# Fitting a helical minibinder to a Spo0A homolog

This site on the stage 0 sporulation protein A homolog from Natranaerobius posed a mixed chemical problem: covering a largely nonpolar helix face while accommodating the charges around it and the backbone of a neighboring loop. The structures and outcomes were all computed, so every effect on binding is a prediction.

Target sequence: MKGRILVVDDQAGIRMLIKEVLELESHQVETVSTGEDFFNLLKQDDYDFMIVDLLLPGYAGSELLTELNKYASLSKAMVISGIGCPETREKVKKQGVADYMEKPFDLQTLKEKVQRSLEQITA

Starting binder: SREEIRALLRAVKRLMDEVPERLRELFEEYRRNGGGGPDVEEIADFIDVYLILQEQAEKFEAQLAQQ

Computed backbone of the complex, before any changes:
Amino acid sequence: MKGRILVVDDQAGIRMLIKEVLELESHQVETVSTGEDFFNLLKQDDYDFMIVDLLLPGYAGSELLTELNKYASLSKAMVISGIGCPETREKVKKQGVADYMEKPFDLQTLKEKVQRSLEQITA
Amino acid sequence: SREEIRALLRAVKRLMDEVPERLRELFEEYRRNGGGGPDVEEIADFIDVYLILQEQAEKFEAQLAQQ
Repeated sequence: MKGRILVVDDQAGIRMLIKEVLELESHQVETVSTGEDFFNLLKQDDYDFMIVDLLLPGYAGSELLTELNKYASLSKAMVISGIGCPETREKVKKQGVADYMEKPFDLQTLKEKVQRSLEQITA
Repeated sequence: SREEIRALLRAVKRLMDEVPERLRELFEEYRRNGGGGPDVEEIADFIDVYLILQEQAEKFEAQLAQQ
């Protein structure tokens, strides 16, 4: 299952890593570094899946997910959580996100979680 | 599958070649700007990514050697 995926993370290395890994599976991956660019793209285009960093400048934890839910179902999003994130896995999943992954993450796990989430959306 | 692990390992090794070049560029910008600002955090972030890549490469190499 191949999808169009939008990734937001302010760490350029993380964006590069996610993009490289998911493009091996022939997904179409776009990355942005800011919430502003992320939401601007969501207003203009449709994406099958989103990967969202909760430690994004300008947003306090789950605030980003609340804002995202105005434009897209959270069941189309996976959250990536880093060191120092105040949000727990349980709290984030209660908002209805498709999946949750902690940094540092395993590349096979990233690939598998994205594939599983895409399959559930299209089911 | 072993083919998926080989593909990941190739991608990891390609990225491990690219990260030092990007770090060099960031370090030059940091020095040019007088040693301050958010560039320090970005340099640290890329170093952390390189460490992830090293760990993943070791994992994949070990998995492929199990024959």

The binder's first helix lay along target Met16, Glu20, Val21 and Leu24. Its second ran from target Gln11 across Gly13 to the stretch from Pro104 to Gln108.

## p.Ala11Ile/p.Gln56Asn

This variant was predicted to be harmless but no improvement, so the start remained the working design. Binder Ile11 reached target Glu20 as well as Leu24. Binder Asn56 kept glutamine's hydrogen bond to the target Leu107 backbone and added one to that of Phe105. The extra contacts brought no net benefit.

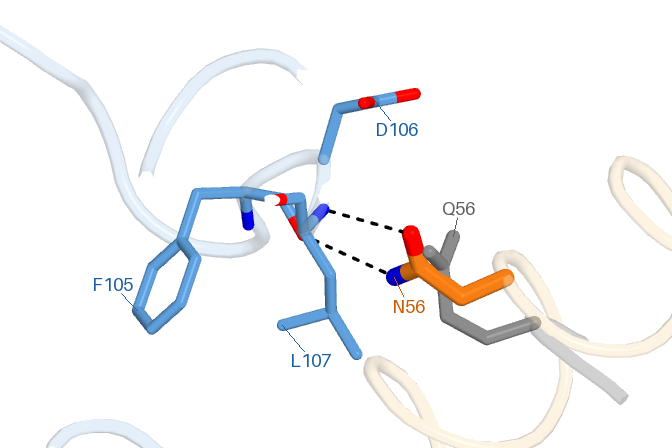
The p.Gln56Asn substitution, old side chain gray and new orange, beside target Phe105, Asp106 and Leu107 in blue. Here and below, any dashes link polar atoms that lie close in one sampled model; the description keeps to bonds found in a majority of the models.

## p.Asp45Asn/p.Phe46Leu

The pair was predicted to be harmful. Binder Asp45 had hydrogen-bonded to target Gln11, while Phe46 covered target Ala12, Gly13 and Met16. Leucine may have covered that patch less well than a ring, but the variant could not be placed reliably.

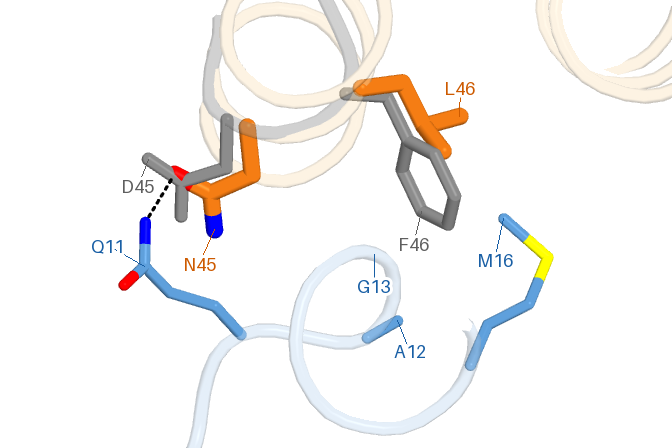
The p.Asp45Asn/p.Phe46Leu pair near target Gln11, Ala12, Gly13 and Met16.

## p.Ala7Ile/p.Lys59Glu

These substitutions were also predicted to be harmful, and left the binding mode uncertain. Binder Ala7 had only grazed target Leu24, whereas Lys59 formed a salt bridge with target Asp106 and a hydrogen bond with Gln108. Reversing that charge plausibly turned attraction into repulsion.

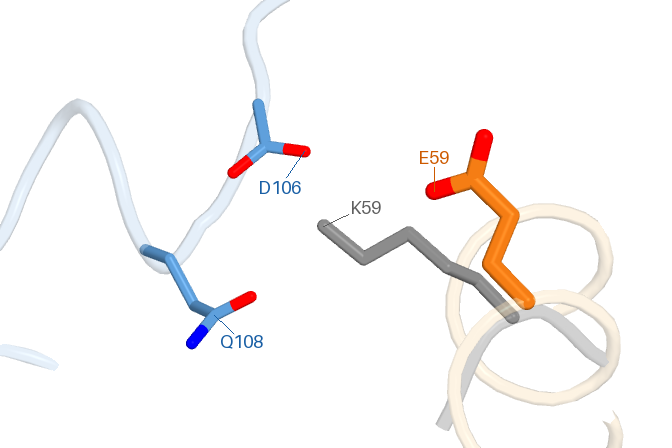
The p.Lys59Glu substitution beside target Asp106 and Gln108.

## p.Leu15Phe/p.Gln56Asn

A harmful effect was predicted for this combination. Binder Leu15 had rested against target Met16 and Glu20, and Gln56 against target Leu107. Asn56 had been tolerated earlier, which cast suspicion on the bulkier Phe15 or on the pairing, but no dependable structure showed a cause.

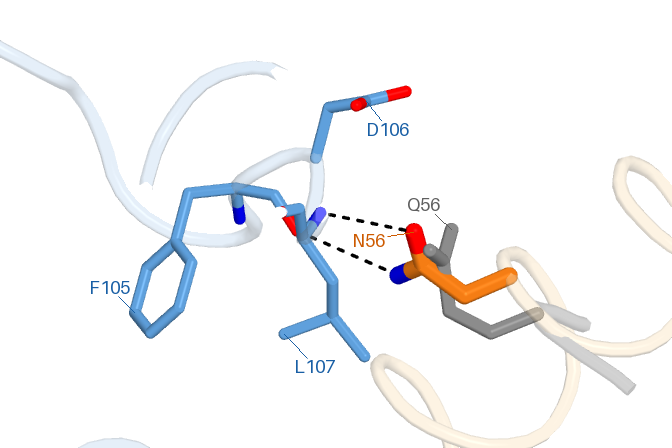
The p.Gln56Asn substitution with target Phe105, Asp106 and Leu107.

## p.Leu15Phe/p.Glu18Lys/p.Phe46Arg

This variant was predicted to be very harmful. All three original binder residues had met target Met16, Glu18 only marginally. No convincing complex emerged, perhaps because arginine put a charge where an aromatic ring had covered nonpolar surface.

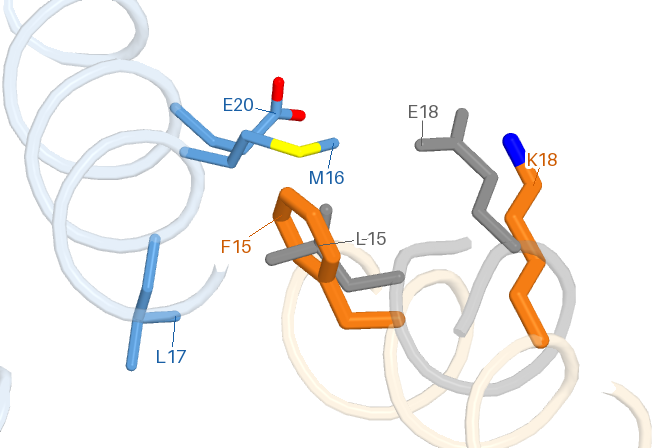
The p.Leu15Phe/p.Glu18Lys substitutions near target Met16, Leu17 and Glu20.

## p.Leu53Glu/p.Gln63Phe

The predicted effect was strongly harmful, with no trustworthy placement of the binder. Its Leu53 had only brushed target Leu17, and its Gln63 target Gln108. Even so, a carboxylate at position 53 would probably have to shed water in nonpolar surroundings, which is costly.

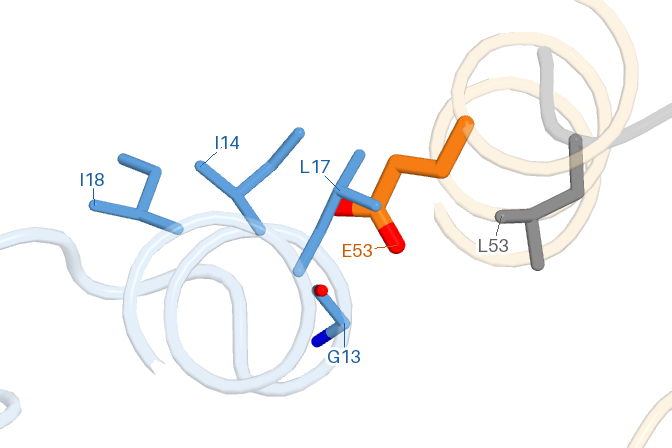
The p.Leu53Glu substitution, overlaid on the earlier design's pose, with target Gly13, Ile14, Leu17 and Ile18.

## p.Glu4Gln/p.Val49Trp

Together these were predicted to be very harmful. Binder Glu4 lost the charge that had paired with target Lys111, and tryptophan replaced the compact Val49 over target Gly13. Glycine lets helices approach closely, so an indole may not have fitted, although the geometry remained unresolved.

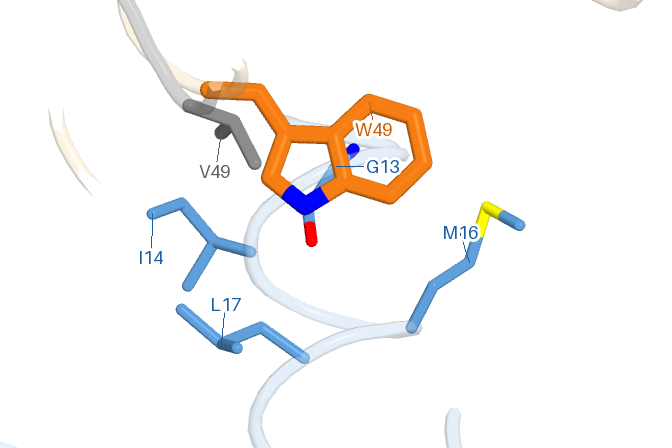
The p.Val49Trp substitution facing target Gly13, Ile14, Met16 and Leu17.

## p.Ala11Ile/p.Phe46Trp

This pair was predicted to be helpful and became the working design. Binder Ile11 again added target Glu20 to its Leu24 contact, and Trp46 took over phenylalanine's place on target Ala12, Gly13 and Met16. The broader ring probably suited that shallow patch, since Ile11 had brought no gain alongside Asn56, but neither substitution was tested alone.

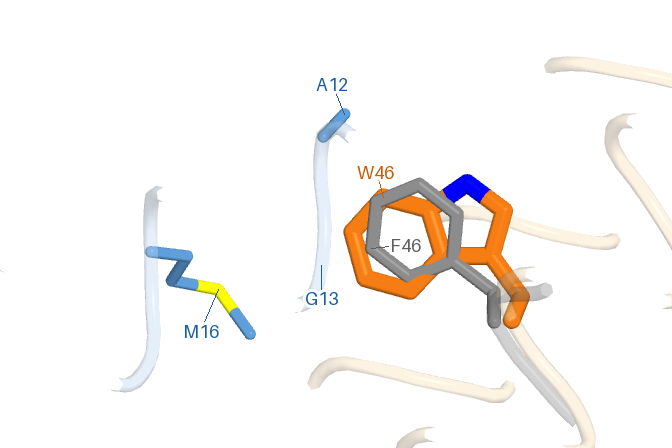
The p.Phe46Trp substitution over target Ala12, Gly13 and Met16.

## p.Asp45Lys/p.Gln63Thr

Predicted to be harmless without helping, this variant was not kept. Binder position 45 traded a hydrogen bond with target Gln11 for a salt bridge with Asp10, while position 63 gave up its faint contact with target Gln108. Gains and losses may have cancelled.

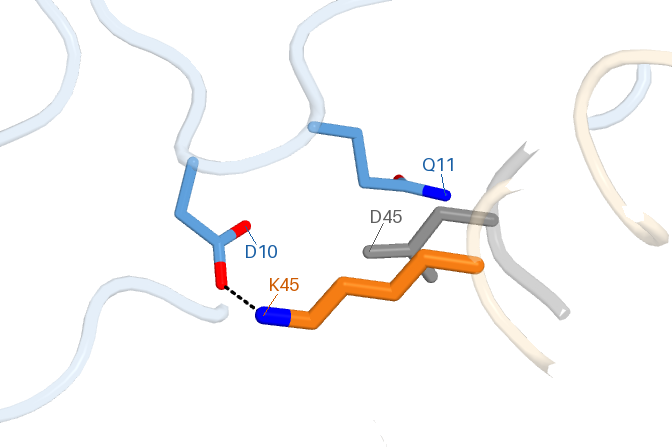
The p.Asp45Lys substitution beside target Asp10 and Gln11.

## p.Val12Phe/p.Ile52Leu

These substitutions were predicted to be severely harmful. Binder Val12 had just reached target Leu107, and Ile52 had leaned on target Pro104. Phenylalanine may have crowded the interface, or leucine's branching may have fitted poorly; without a credible complex, the cause stayed open.

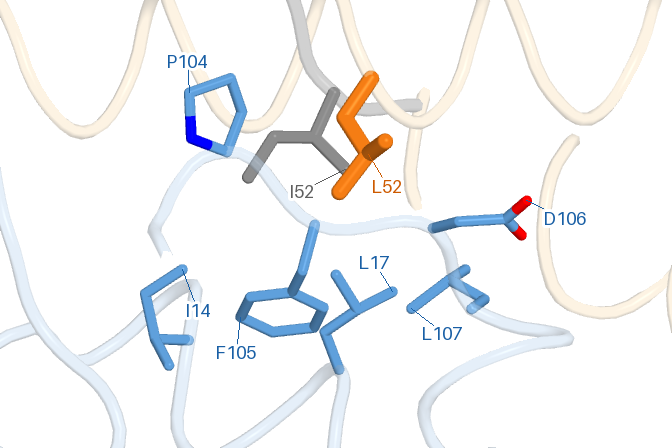
The p.Ile52Leu substitution among target Ile14, Leu17 and Pro104 through Leu107.

## p.Arg14Lys/p.Lys59Tyr

Here too the prediction was very harmful. Binder Lys14 preserved arginine's salt bridge to target Glu20, but Tyr59 lost both the bridge to target Asp106 and the hydrogen bond to Gln108, which it scarcely reached. As with the earlier glutamate, this suggested that position 59 needed its positive charge.

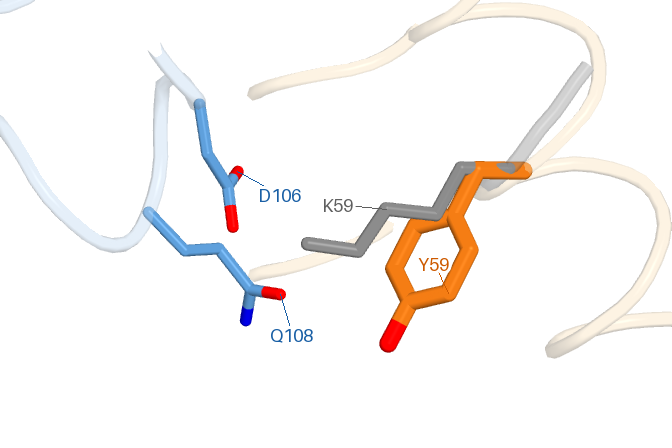
The p.Lys59Tyr substitution near target Asp106 and Gln108.

## p.Leu15Phe/p.Ile52Met

The combination was predicted to be helpful, and both substitutions were carried forward. Binder Phe15 met target Met16, Leu17 and Glu20, as leucine had in the working design. Met52 extended isoleucine's contact from target Pro104 to Phe105, perhaps through its longer, flexible chain, although binder Asp45 lost its hydrogen bond to target Gln11. Phe15 had appeared in two harmful variants, so its value may have depended on its companions.

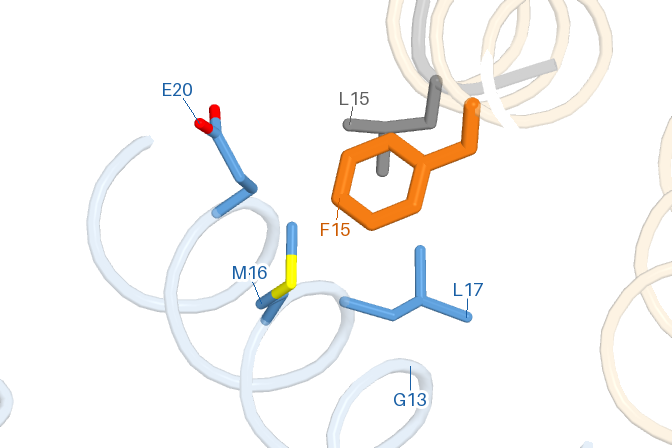
The p.Leu15Phe substitution against target Gly13, Met16, Leu17 and Glu20.

## p.Pro38Arg/p.Gln56Asn/p.Phe60Tyr

A helpful effect was predicted, making this the working design. Binder Asn56 again hydrogen-bonded to the target backbone at Phe105 as well as Leu107. Where binder Phe60 had simply packed against target Leu107 and Gln108, tyrosine hydrogen-bonded to their backbone and to Asp106. Binder position 38 made no lasting contact either way. The new polar network was the likeliest explanation, though no substitution was isolated.

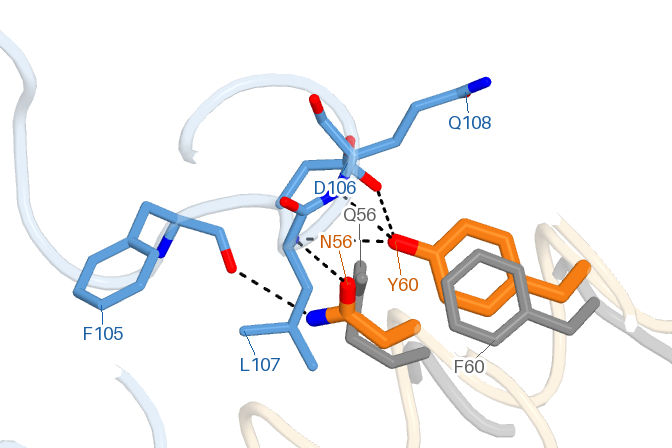
The p.Gln56Asn/p.Phe60Tyr substitutions along target Phe105, Asp106, Leu107 and Gln108.

## p.Glu18Ile/p.Leu53Asn

This variant was predicted to be very harmful and gave no reliable arrangement. Binder Glu18 had made no steady contact, but Leu53 now sat against target Leu17. An amide was probably a poor partner for that hydrocarbon.

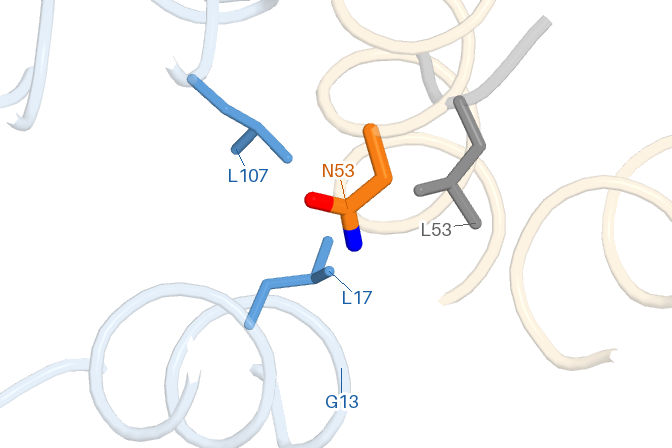
The p.Leu53Asn substitution, overlaid on the earlier design's pose, with target Gly13, Leu17 and Leu107.

## p.Val12Ala/p.Gly36Asp/p.Leu53Asn

The trio was predicted to be harmful. Binder Ala12 skimmed target Leu107 as valine had, and binder loop position 36 stayed out of the interface. Asn53 still touched target Leu17, suggesting a chemical mismatch despite continued contact. Binder Val49 and Tyr60 also lost packing against target Ile14 and Asp106, respectively.

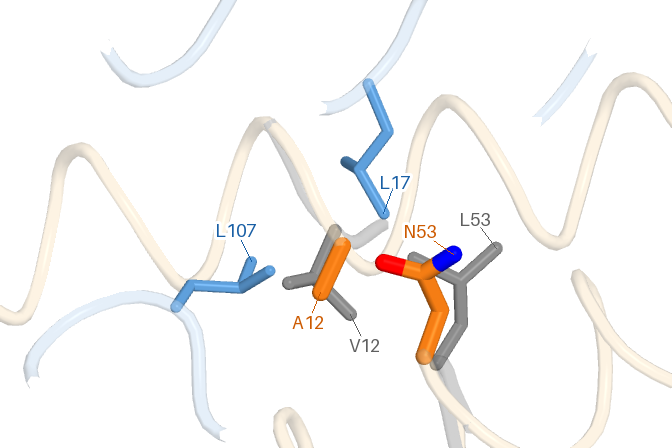
The p.Val12Ala/p.Leu53Asn substitutions near target Leu17 and Leu107.

## p.Glu28Ala/p.Glu41Lys

The working design stayed as it was, this pair being predicted to be neutral. Neither binder glutamate had engaged the target steadily, nor did Ala28. Lys41 gained a salt bridge to target Asp10, perhaps too exposed to water to matter.

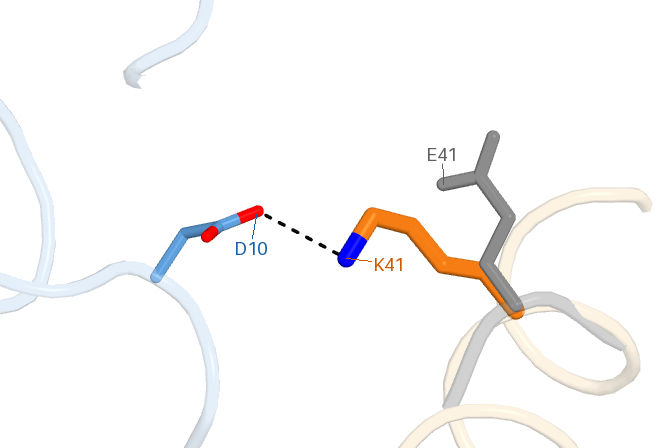
The p.Glu41Lys substitution beside target Asp10.

## p.Glu3Arg/p.Val49Ile

These substitutions were predicted to be harmless, but offered no advantage and were dropped. Binder position 3 remained without a steady partner, while Ile49 covered target Gly13 and Ile14 as valine had. There was apparently room for one more carbon.

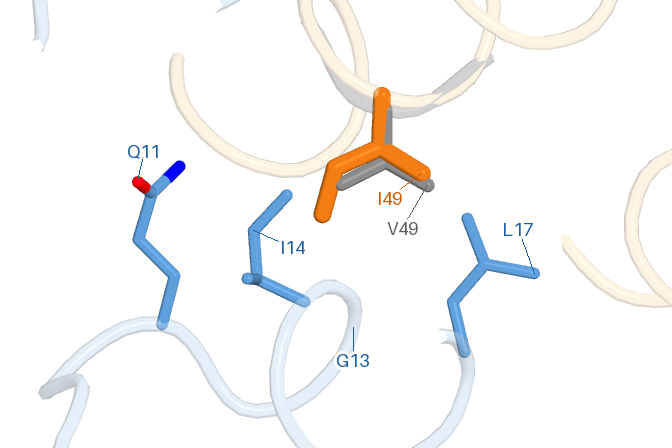
The p.Val49Ile substitution with target Gln11, Gly13, Ile14 and Leu17.

## The resulting design

The best design carried p.Ala11Ile/p.Leu15Phe/p.Pro38Arg/p.Phe46Trp/p.Ile52Met/p.Gln56Asn/p.Phe60Tyr. It was predicted to be far better than the start, with a confidently modeled interface.

Final binder: SREEIRALLRIVKRFMDEVPERLRELFEEYRRNGGGGRDVEEIADWIDVYLMLQENAEKYEAQLAQQ

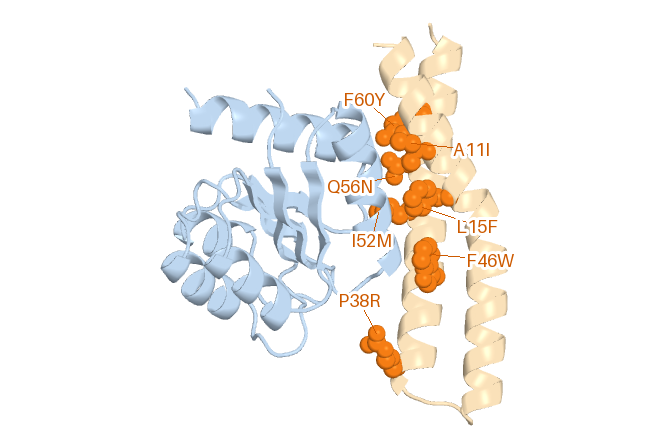
The whole final complex, target pale blue and binder pale orange, with side chains that differ from the start as orange spheres.

## What this target wanted

The predictions favored a nonpolar center on the binder: Trp46 over target Ala12, Gly13 and Met16, a compact valine or isoleucine at 49 over target Gly13, and Phe15 and Leu53 against target Leu17. Binder Leu8, Ile11 and Met52 extended that surface.

At the edge, they favored binder Asn56 and Tyr60 hydrogen-bonding to the target backbone from Phe105 to Gln108, and Lys59 opposite target Asp106. Binder Glu4 and Arg14 kept their salt bridges to target Lys111 and Glu20, whereas variants reaching target Asp10 gained nothing.

The predictions disfavored variants with a polar residue at binder position 53, leucine or arginine at 46, a large ring at 12 or 49, or no positive charge at 59. Each warning was inferred from substitutions made in combination.